# Substitutions in a nanobody against a Lokiarchaeota GTP-binding protein

The target is a GTP-binding protein, or possibly one domain of it, from a Candidatus Lokiarchaeota archaeon.

Target sequence: MEVETAVKTKKVSFIGTSGVGKTTLIKMLTNNVIPTEHQPTIALDFQNINFKDLQISMWELGGQEQFQFMWDDFIKGSSLICVVSDSTEKNVLETKKIISKYNNKRNQMIAIANKQDNKNKTLSPKEIQKSLGIETIGMVAIEKSNRRILLNLLEEKMRSL

Starting nanobody sequence: QVQLVESGGGLVQAGGTLKLSCAASGSISGIQRMAWYRQAPGKQRELVASIHKFGITNYADSVKGRFTISKDNAENTLYLRMNSLKPEDTAVYYCKAEEAIGDEFYEYWGQGTQVTVSS

Predicted complex (target, then binder):
Amino acid sequence: MEVETAVKTKKVSFIGTSGVGKTTLIKMLTNNVIPTEHQPTIALDFQNINFKDLQISMWELGGQEQFQFMWDDFIKGSSLICVVSDSTEKNVLETKKIISKYNNKRNQMIAIANKQDNKNKTLSPKEIQKSLGIETIGMVAIEKSNRRILLNLLEEKMRSL
Amino acid sequence: QVQLVESGGGLVQAGGTLKLSCAASGSISGIQRMAWYRQAPGKQRELVASIHKFGITNYADSVKGRFTISKDNAENTLYLRMNSLKPEDTAVYYCKAEEAIGDEFYEYWGQGTQVTVSS
């Protein structure tokens, strides 16, 4: 029996305002049942997954404004920061402010343009990427096909470090 | 490196109380979160409770209202107070610490302590 056991894990932080679908994305990635009722995340939540030879710790940061002051500390140790938008024009503007506060050269940041199934009320991923100035990928978090795409993207970003 | 040593497990009757301890030592300044996990025979290890360095706690639904996680920062010791114990709480309980150093993230595990709740 070993006295000391350490496991190297890649940390991914999910940030974004309340209601953009962070919890749904994480439940999709963990193959958990996606609830029909949304409950806001209070301050912080966690899920772990294994994908291929990677152990990934996913940190969901609470999106309400009263919790955002803690984000500087919560993102420490992250190999990747995923900033999530619900793809509406209003939310993309809010997301741009978040990126300007938390994007730094030490952490990789990508945007996830969620809720792309609502074409009449959302900007395209290309439009959002142009506005945000960072790599942006479109998602519909409730669709299972997006799980593989997002997992492969996460793997790519974590291995490029 | 971080070293974790659990204690306080044992045999207790249903409805009873136990307090688990986990002493953390070594290079502990980067610890962001500590947690208790448990593993019953034939089952996967599951989160019981966690506490972040800002005092934010999370609990499994099965233990809410019965278990309390706390941390003594001066002694670097994590606690789990378990009240109203049920036979279903029988498991090996593990302490975990999560440490961020720069852009790297490490998890450390203790060796576990057995809790047995008899009916």

The site spans an N-terminal stretch (Glu4 to Lys11), strand residues including Leu44, Phe46 and Trp59, a helix bearing Met70, Asp73 and Phe74, and the following loop. In the starting model, the nanobody's CDR3 ran along the N-terminal stretch, while CDR1 and CDR2 met the strands and helix.

All structures and effects on binding described here come from computation, not experiment. Numbering is sequential along each chain, without an antibody scheme. Each variant was built on and compared with the reference, the best design so far, initially the starting nanobody.

## Lys53 to Tyr, Glu107 to Leu

Changing Lys53 to Tyr and Glu107 to Leu sharply lowered predicted affinity. Lys53 in CDR2 had formed a salt bridge with target Asp73, and Glu107 in CDR3 had paired backbones with target Val7. The variant had no reliable pose to show which substitution mattered.

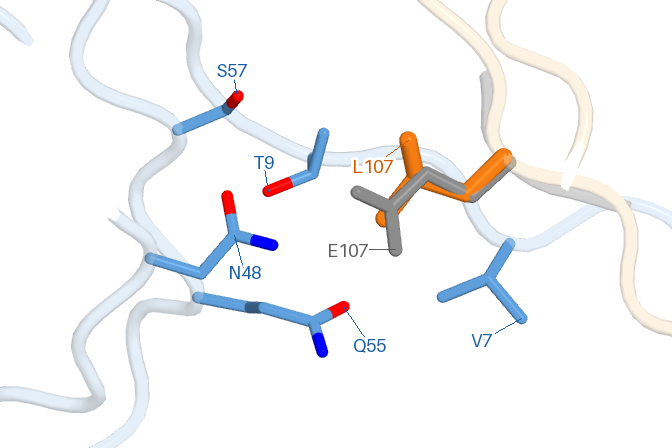
Glu107 to Leu near target Val7 and Thr9, with the old side chain gray, the new one orange and target residues blue. These views use one predicted model apiece and draw its polar contacts as dashes; only those that persist from model to model count as bonds in the text.

## Gln32 to Glu, Glu104 to Thr

Gln32 to Glu with Glu104 to Thr came out far behind in the prediction. Gln32 in CDR1 had hydrogen-bonded to target Lys11 and the Asp73 backbone, whereas binder Glu104 only grazed the target. Glutamate lacks glutamine's hydrogen-bond donor, a possible cause that the uncertain pose could not confirm.

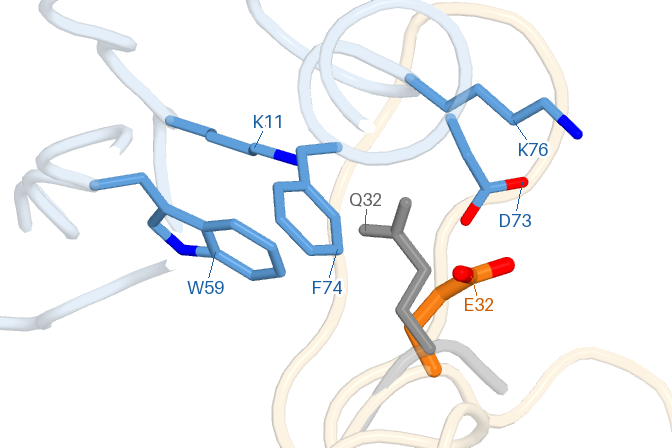
Gln32 to Glu near target Lys11, Trp59 and Asp73.

## Phe105 to Leu, Tyr106 to Asp

Phe105 to Leu plus Tyr106 to Asp was predicted to be strongly deleterious. In CDR3, Phe105 had rested against target Thr9, Lys11 and Trp59, and Tyr106 against target Lys8. No dependable pose emerged, but removing both rings plausibly cost packing.

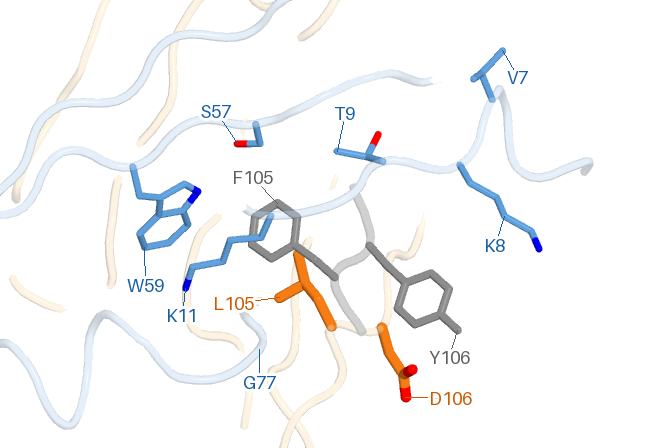
Phe105 to Leu and Tyr106 to Asp near target Lys8, Thr9 and Trp59.

## Phe54 to Tyr, Asn58 to Val, Phe105 to Tyr

Predicted affinity fell with Phe54 to Tyr, Asn58 to Val and Phe105 to Tyr. Phe54 had lain against target Met70, Asp73 and Phe74, and Asn58 had hydrogen-bonded to the target Leu44 backbone. Valine's side chain cannot make that bond, and the added hydroxyls may suit nonpolar surroundings poorly. The pose was unresolved.

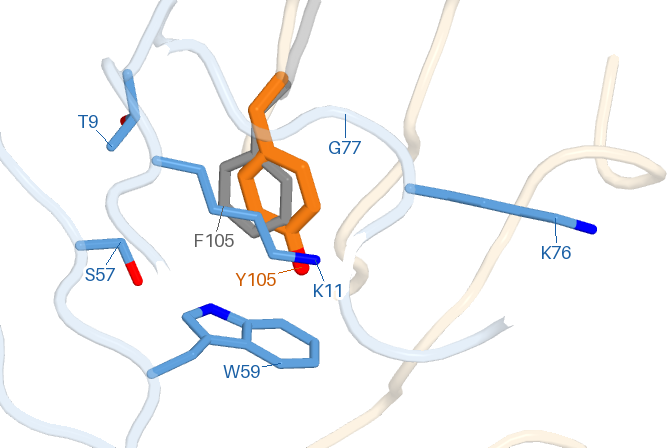
Phe105 to Tyr near target Thr9, Lys11 and Trp59.

## Arg33 to Ile, Tyr108 to Gln

Arg33 to Ile with Tyr108 to Gln came out behind in the prediction. Ile33 kept arginine's contact with target Phe46 and added Trp59, while Gln108 kept the packing on target Ala6 and gained a bond to its backbone. However, binder Gly102 lost its backbone bond to target Gly77, which may have outweighed those gains.

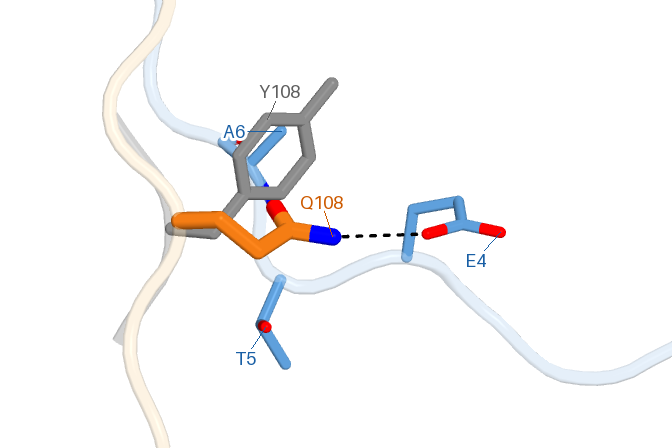
Tyr108 to Gln near target Glu4, Thr5 and Ala6.

## Asn58 to Gly, Glu104 to Pro

A large fall in predicted affinity followed Asn58 to Gly and Glu104 to Pro. Glycine removed the side chain beside target Leu44, and proline may have distorted CDR3. Without a trustworthy pose, both explanations remained conjecture.

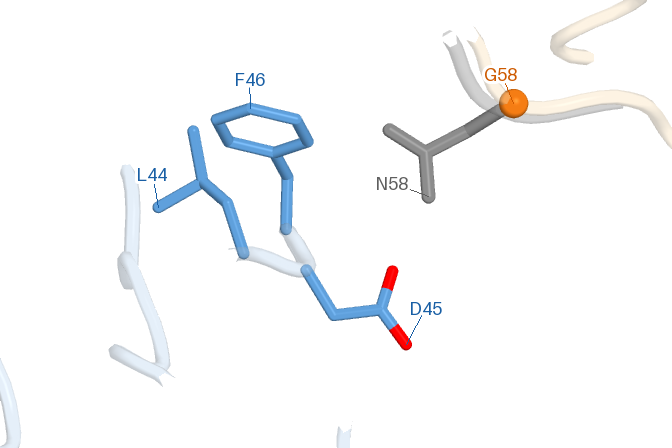
Asn58 to Gly, overlaid on the reference pose, near target Leu44, Asp45 and Phe46.

## Ala100 to His, Glu107 to Leu

Pairing Ala100 to His with Glu107 to Leu was predicted to be highly deleterious. The small Ala100 had sat against target Lys76, where a ring might not fit, although the variant could not be placed with confidence.

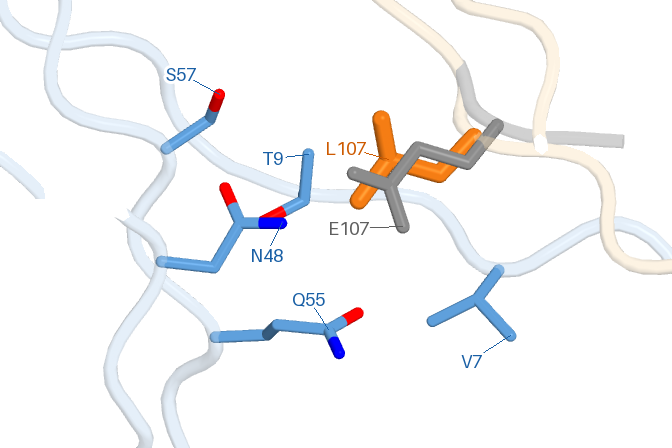
Glu107 to Leu near target Val7, Thr9 and Gln55.

## Gln32 to Met, Phe105 to Tyr

Gln32 to Met together with Phe105 to Tyr lowered predicted affinity. Methionine cannot reproduce glutamine's hydrogen bonds, and tyrosine adds a polar group to the ring beside target Trp59. The pose was uncertain, and either could have been responsible.

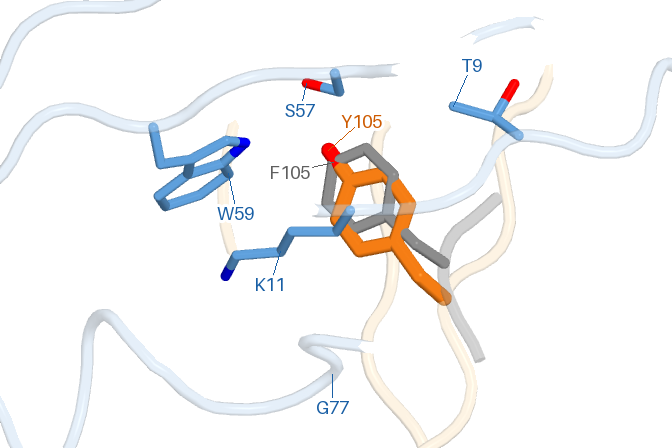
Phe105 to Tyr near target Lys11, Ser57 and Trp59.

## Gly102 to Met, Tyr106 to Gly

With Gly102 to Met and Tyr106 to Gly, the variant fell far behind in the prediction. No firm pose was found. Binder Gly102's backbone bond to target Gly77 may need glycine's flexibility, and Gly106 had no side chain to lay against target Lys8.

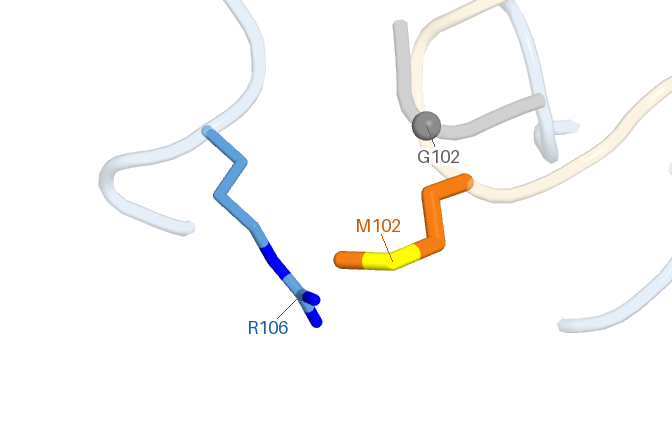
Gly102 to Met near target Arg106.

## Phe105 to Glu, Glu107 to Leu

Predicted affinity dropped steeply with Phe105 to Glu and Glu107 to Leu. A carboxylate might have attracted target Lys11, but would poorly replace a ring against target Trp59. The pose was too uncertain to check this.

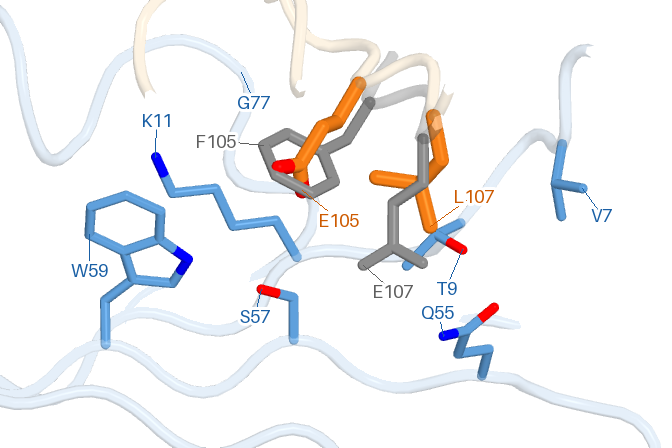
Phe105 to Glu and Glu107 to Leu near target Val7, Lys11 and Trp59.

## Arg33 to Leu, Lys53 to Leu

Arg33 to Leu plus Lys53 to Leu was predicted to be deleterious. The pair removed positive charges beside target Phe46 and Asp73, but with no reliable pose, the contacts did not explain the decline.

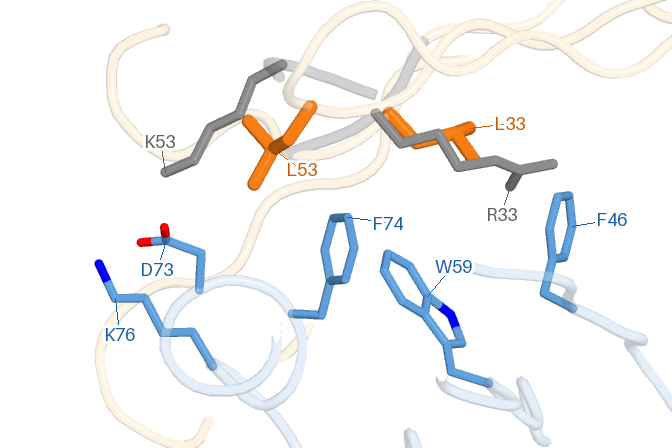
Arg33 to Leu and Lys53 to Leu near target Phe46, Asp73 and Phe74.

## Lys53 to Asn, Glu107 to Leu

Lys53 to Asn with Glu107 to Leu was predicted to be roughly neutral, so the reference stood. Asn53 replaced the salt bridge to target Asp73 with a hydrogen bond, and Leu107 kept the backbone pairing with target Val7. Binder His52 lost contact with target Trp59. The salt bridge thus seemed dispensable, and Leu107's earlier setbacks probably owed more to the accompanying substitutions.

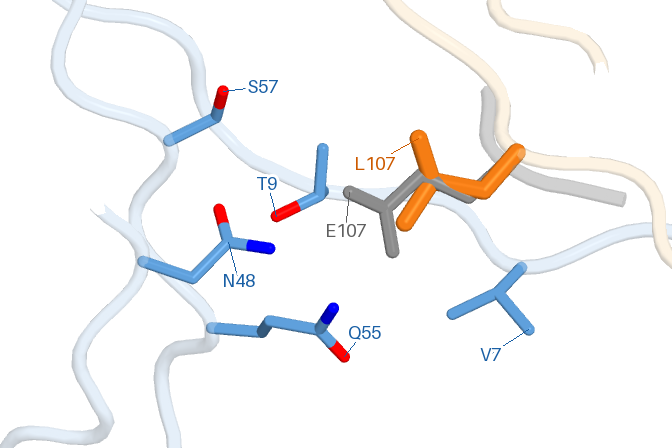
Glu107 to Leu near target Val7, Thr9 and Asn48.

## Asp103 to Tyr, Tyr108 to Asp

Asp103 to Tyr and Tyr108 to Asp together reduced predicted affinity. Asp103 had only brushed the target around Gly77, while Tyr108 had covered target Ala6. Both variants lacking that ring fared worse, suggesting useful packing, though this pose was unreliable.

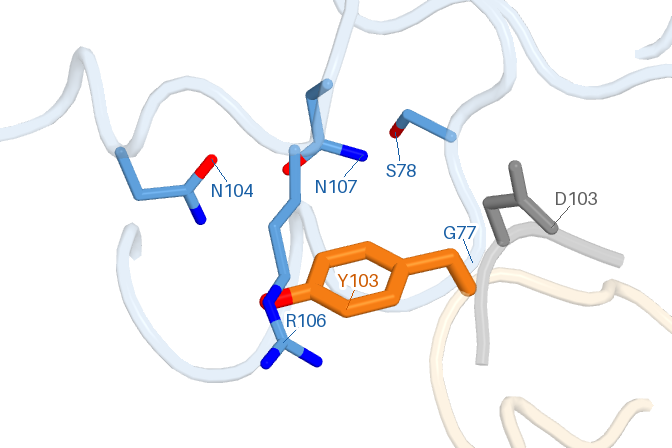
Asp103 to Tyr near target Gly77, Ser78 and Arg106.

## Arg33 to Met, Glu107 to Trp

Predicted affinity barely moved with Arg33 to Met and Glu107 to Trp, and neither was retained. Met33 touched target Phe46 and Trp59, while Trp107 kept the backbone bond to target Val7 and reached Asn48 and Gln55. Extra contact did not guarantee improvement.

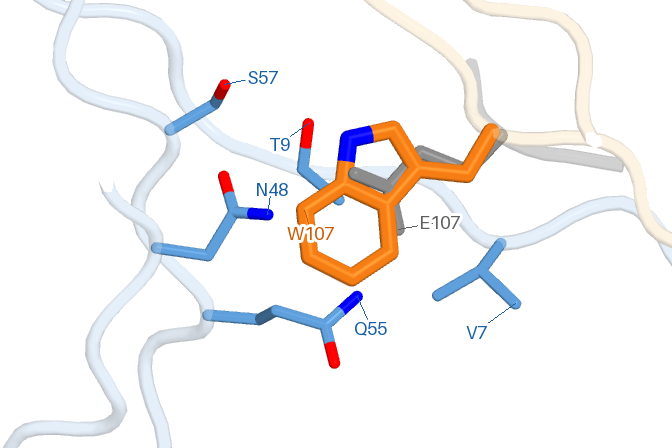
Glu107 to Trp near target Thr9, Asn48 and Gln55.

## His52 to Tyr, Glu98 to His

His52 to Tyr with Glu98 to His came out far ahead in the prediction and became the reference. Tyr52 met target Leu44, Trp59 and Phe74, as histidine had, but with a larger ring. Glu98 had scarcely reached target Trp59, whereas His98 packed against both it and Phe46. Better coverage of this hydrophobic patch, with a carboxylate removed, is a likely explanation, though neither substitution was tested alone.

Nearby, binder Gln32 and Lys53 gained contact with target Phe74 as binder Ile56 lost it, and binder Phe54 reached target Phe69.

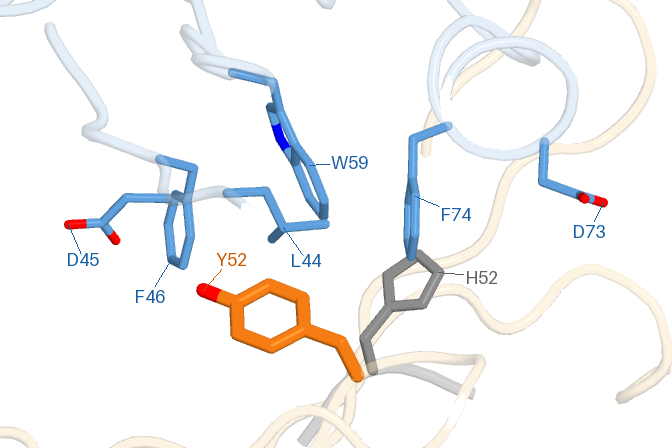
His52 to Tyr near target Leu44, Trp59 and Phe74.

## Gln32 to Glu, Lys53 to Tyr, Phe105 to Tyr

Combining Gln32 to Glu, Lys53 to Tyr and Phe105 to Tyr was predicted to be strongly deleterious. Gln32 had been bonding to the backbone of target Asp73 and Lys76, a role that probably needs its amide. Each substitution had featured in an earlier setback, and the unresolved pose could not separate them.

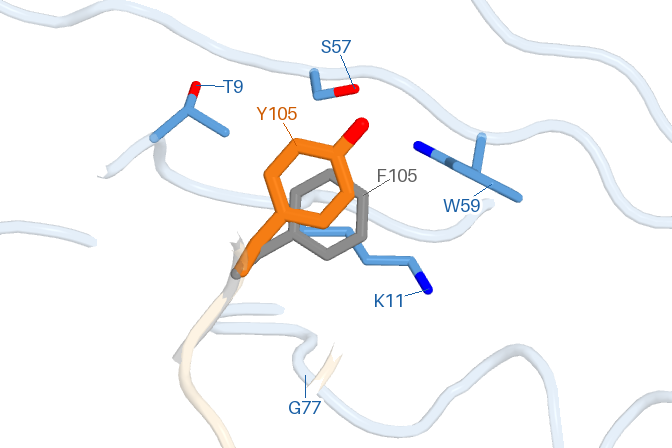
Phe105 to Tyr, overlaid on the reference pose, near target Thr9, Lys11 and Trp59.

## Tyr52 to Arg, Phe54 to Ile, Asp103 to Asn

Tyr52 to Arg, Phe54 to Ile and Asp103 to Asn sent predicted affinity sharply down. Position 103 was peripheral, so the likelier cause was losing the rings beside target Phe74 and putting a charge there. No credible pose confirmed this.

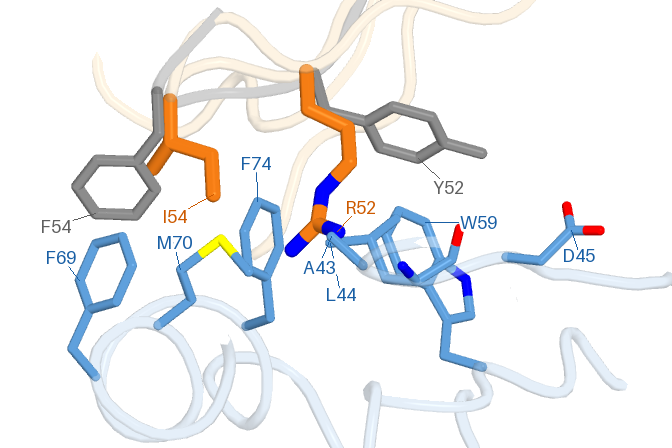
Tyr52 to Arg and Phe54 to Ile, overlaid on the reference pose, near target Trp59, Met70 and Phe74.

## Lys53 to Leu, Asn58 to Lys, Glu104 to Asp

Predicted affinity rose with Lys53 to Leu, Asn58 to Lys and Glu104 to Asp, and all were retained. Leu53 gave up the salt bridge to target Asp73 but kept packing against Phe74, a natural partner for leucine. Lys58 restored the bond to the target Leu44 backbone, which Asn58 no longer held steadily, and binder Ile56 gained contact with that leucine. Asp104 preserved the salt bridge that Glu104 had by then formed with target Lys8. No single substitution could be credited.

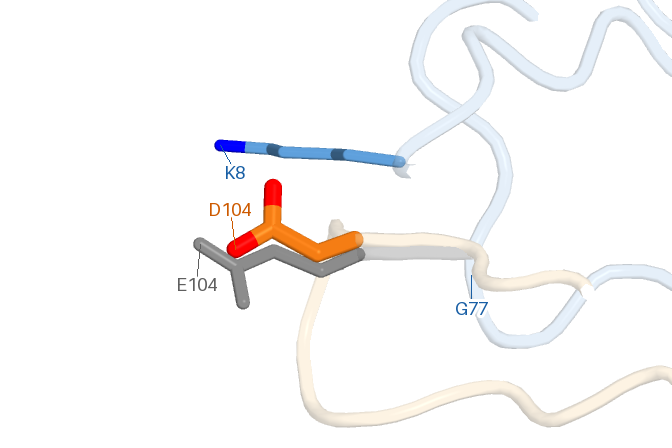
Glu104 to Asp near target Lys8 and Gly77.

## The final design and what the target favors

The best design carried Tyr52, Leu53, Lys58, His98 and Asp104. It came out far ahead of the start in the prediction, with a confidently modelled interface.

Final nanobody sequence: QVQLVESGGGLVQAGGTLKLSCAASGSISGIQRMAWYRQAPGKQRELVASIYLFGITKYADSVKGRFTISKDNAENTLYLRMNSLKPEDTAVYYCKAHEAIGDDFYEYWGQGTQVTVSS

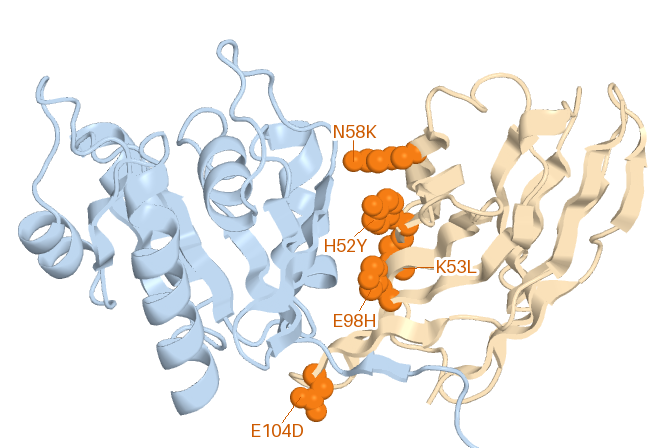
The final complex, with the target pale blue, the binder pale orange and side chains that differ from the start as orange spheres.

The predictions favor rings at binder positions 52, 54, 98 and 105, covering target Leu44, Phe46, Trp59, Met70 and Phe74. They also favor preserving CDR3's backbone bonds to target Val7, Thr9 and Gly77, with small residues at binder positions 100 and 102 and tyrosines at 106 and 108.

Around this core, the models favor glutamine at binder position 32, a hydrogen-bond donor at 58 and an acid at 104 facing target Lys8. Position 107 tolerated varied side chains, probably because its backbone does the pairing, and position 53 needed no charge.

The predictions argue against replacing Phe105, even with tyrosine, putting tyrosine at 53 or placing charges in the aromatic core. Because substitutions always came in groups, each of these preferences remains an inference.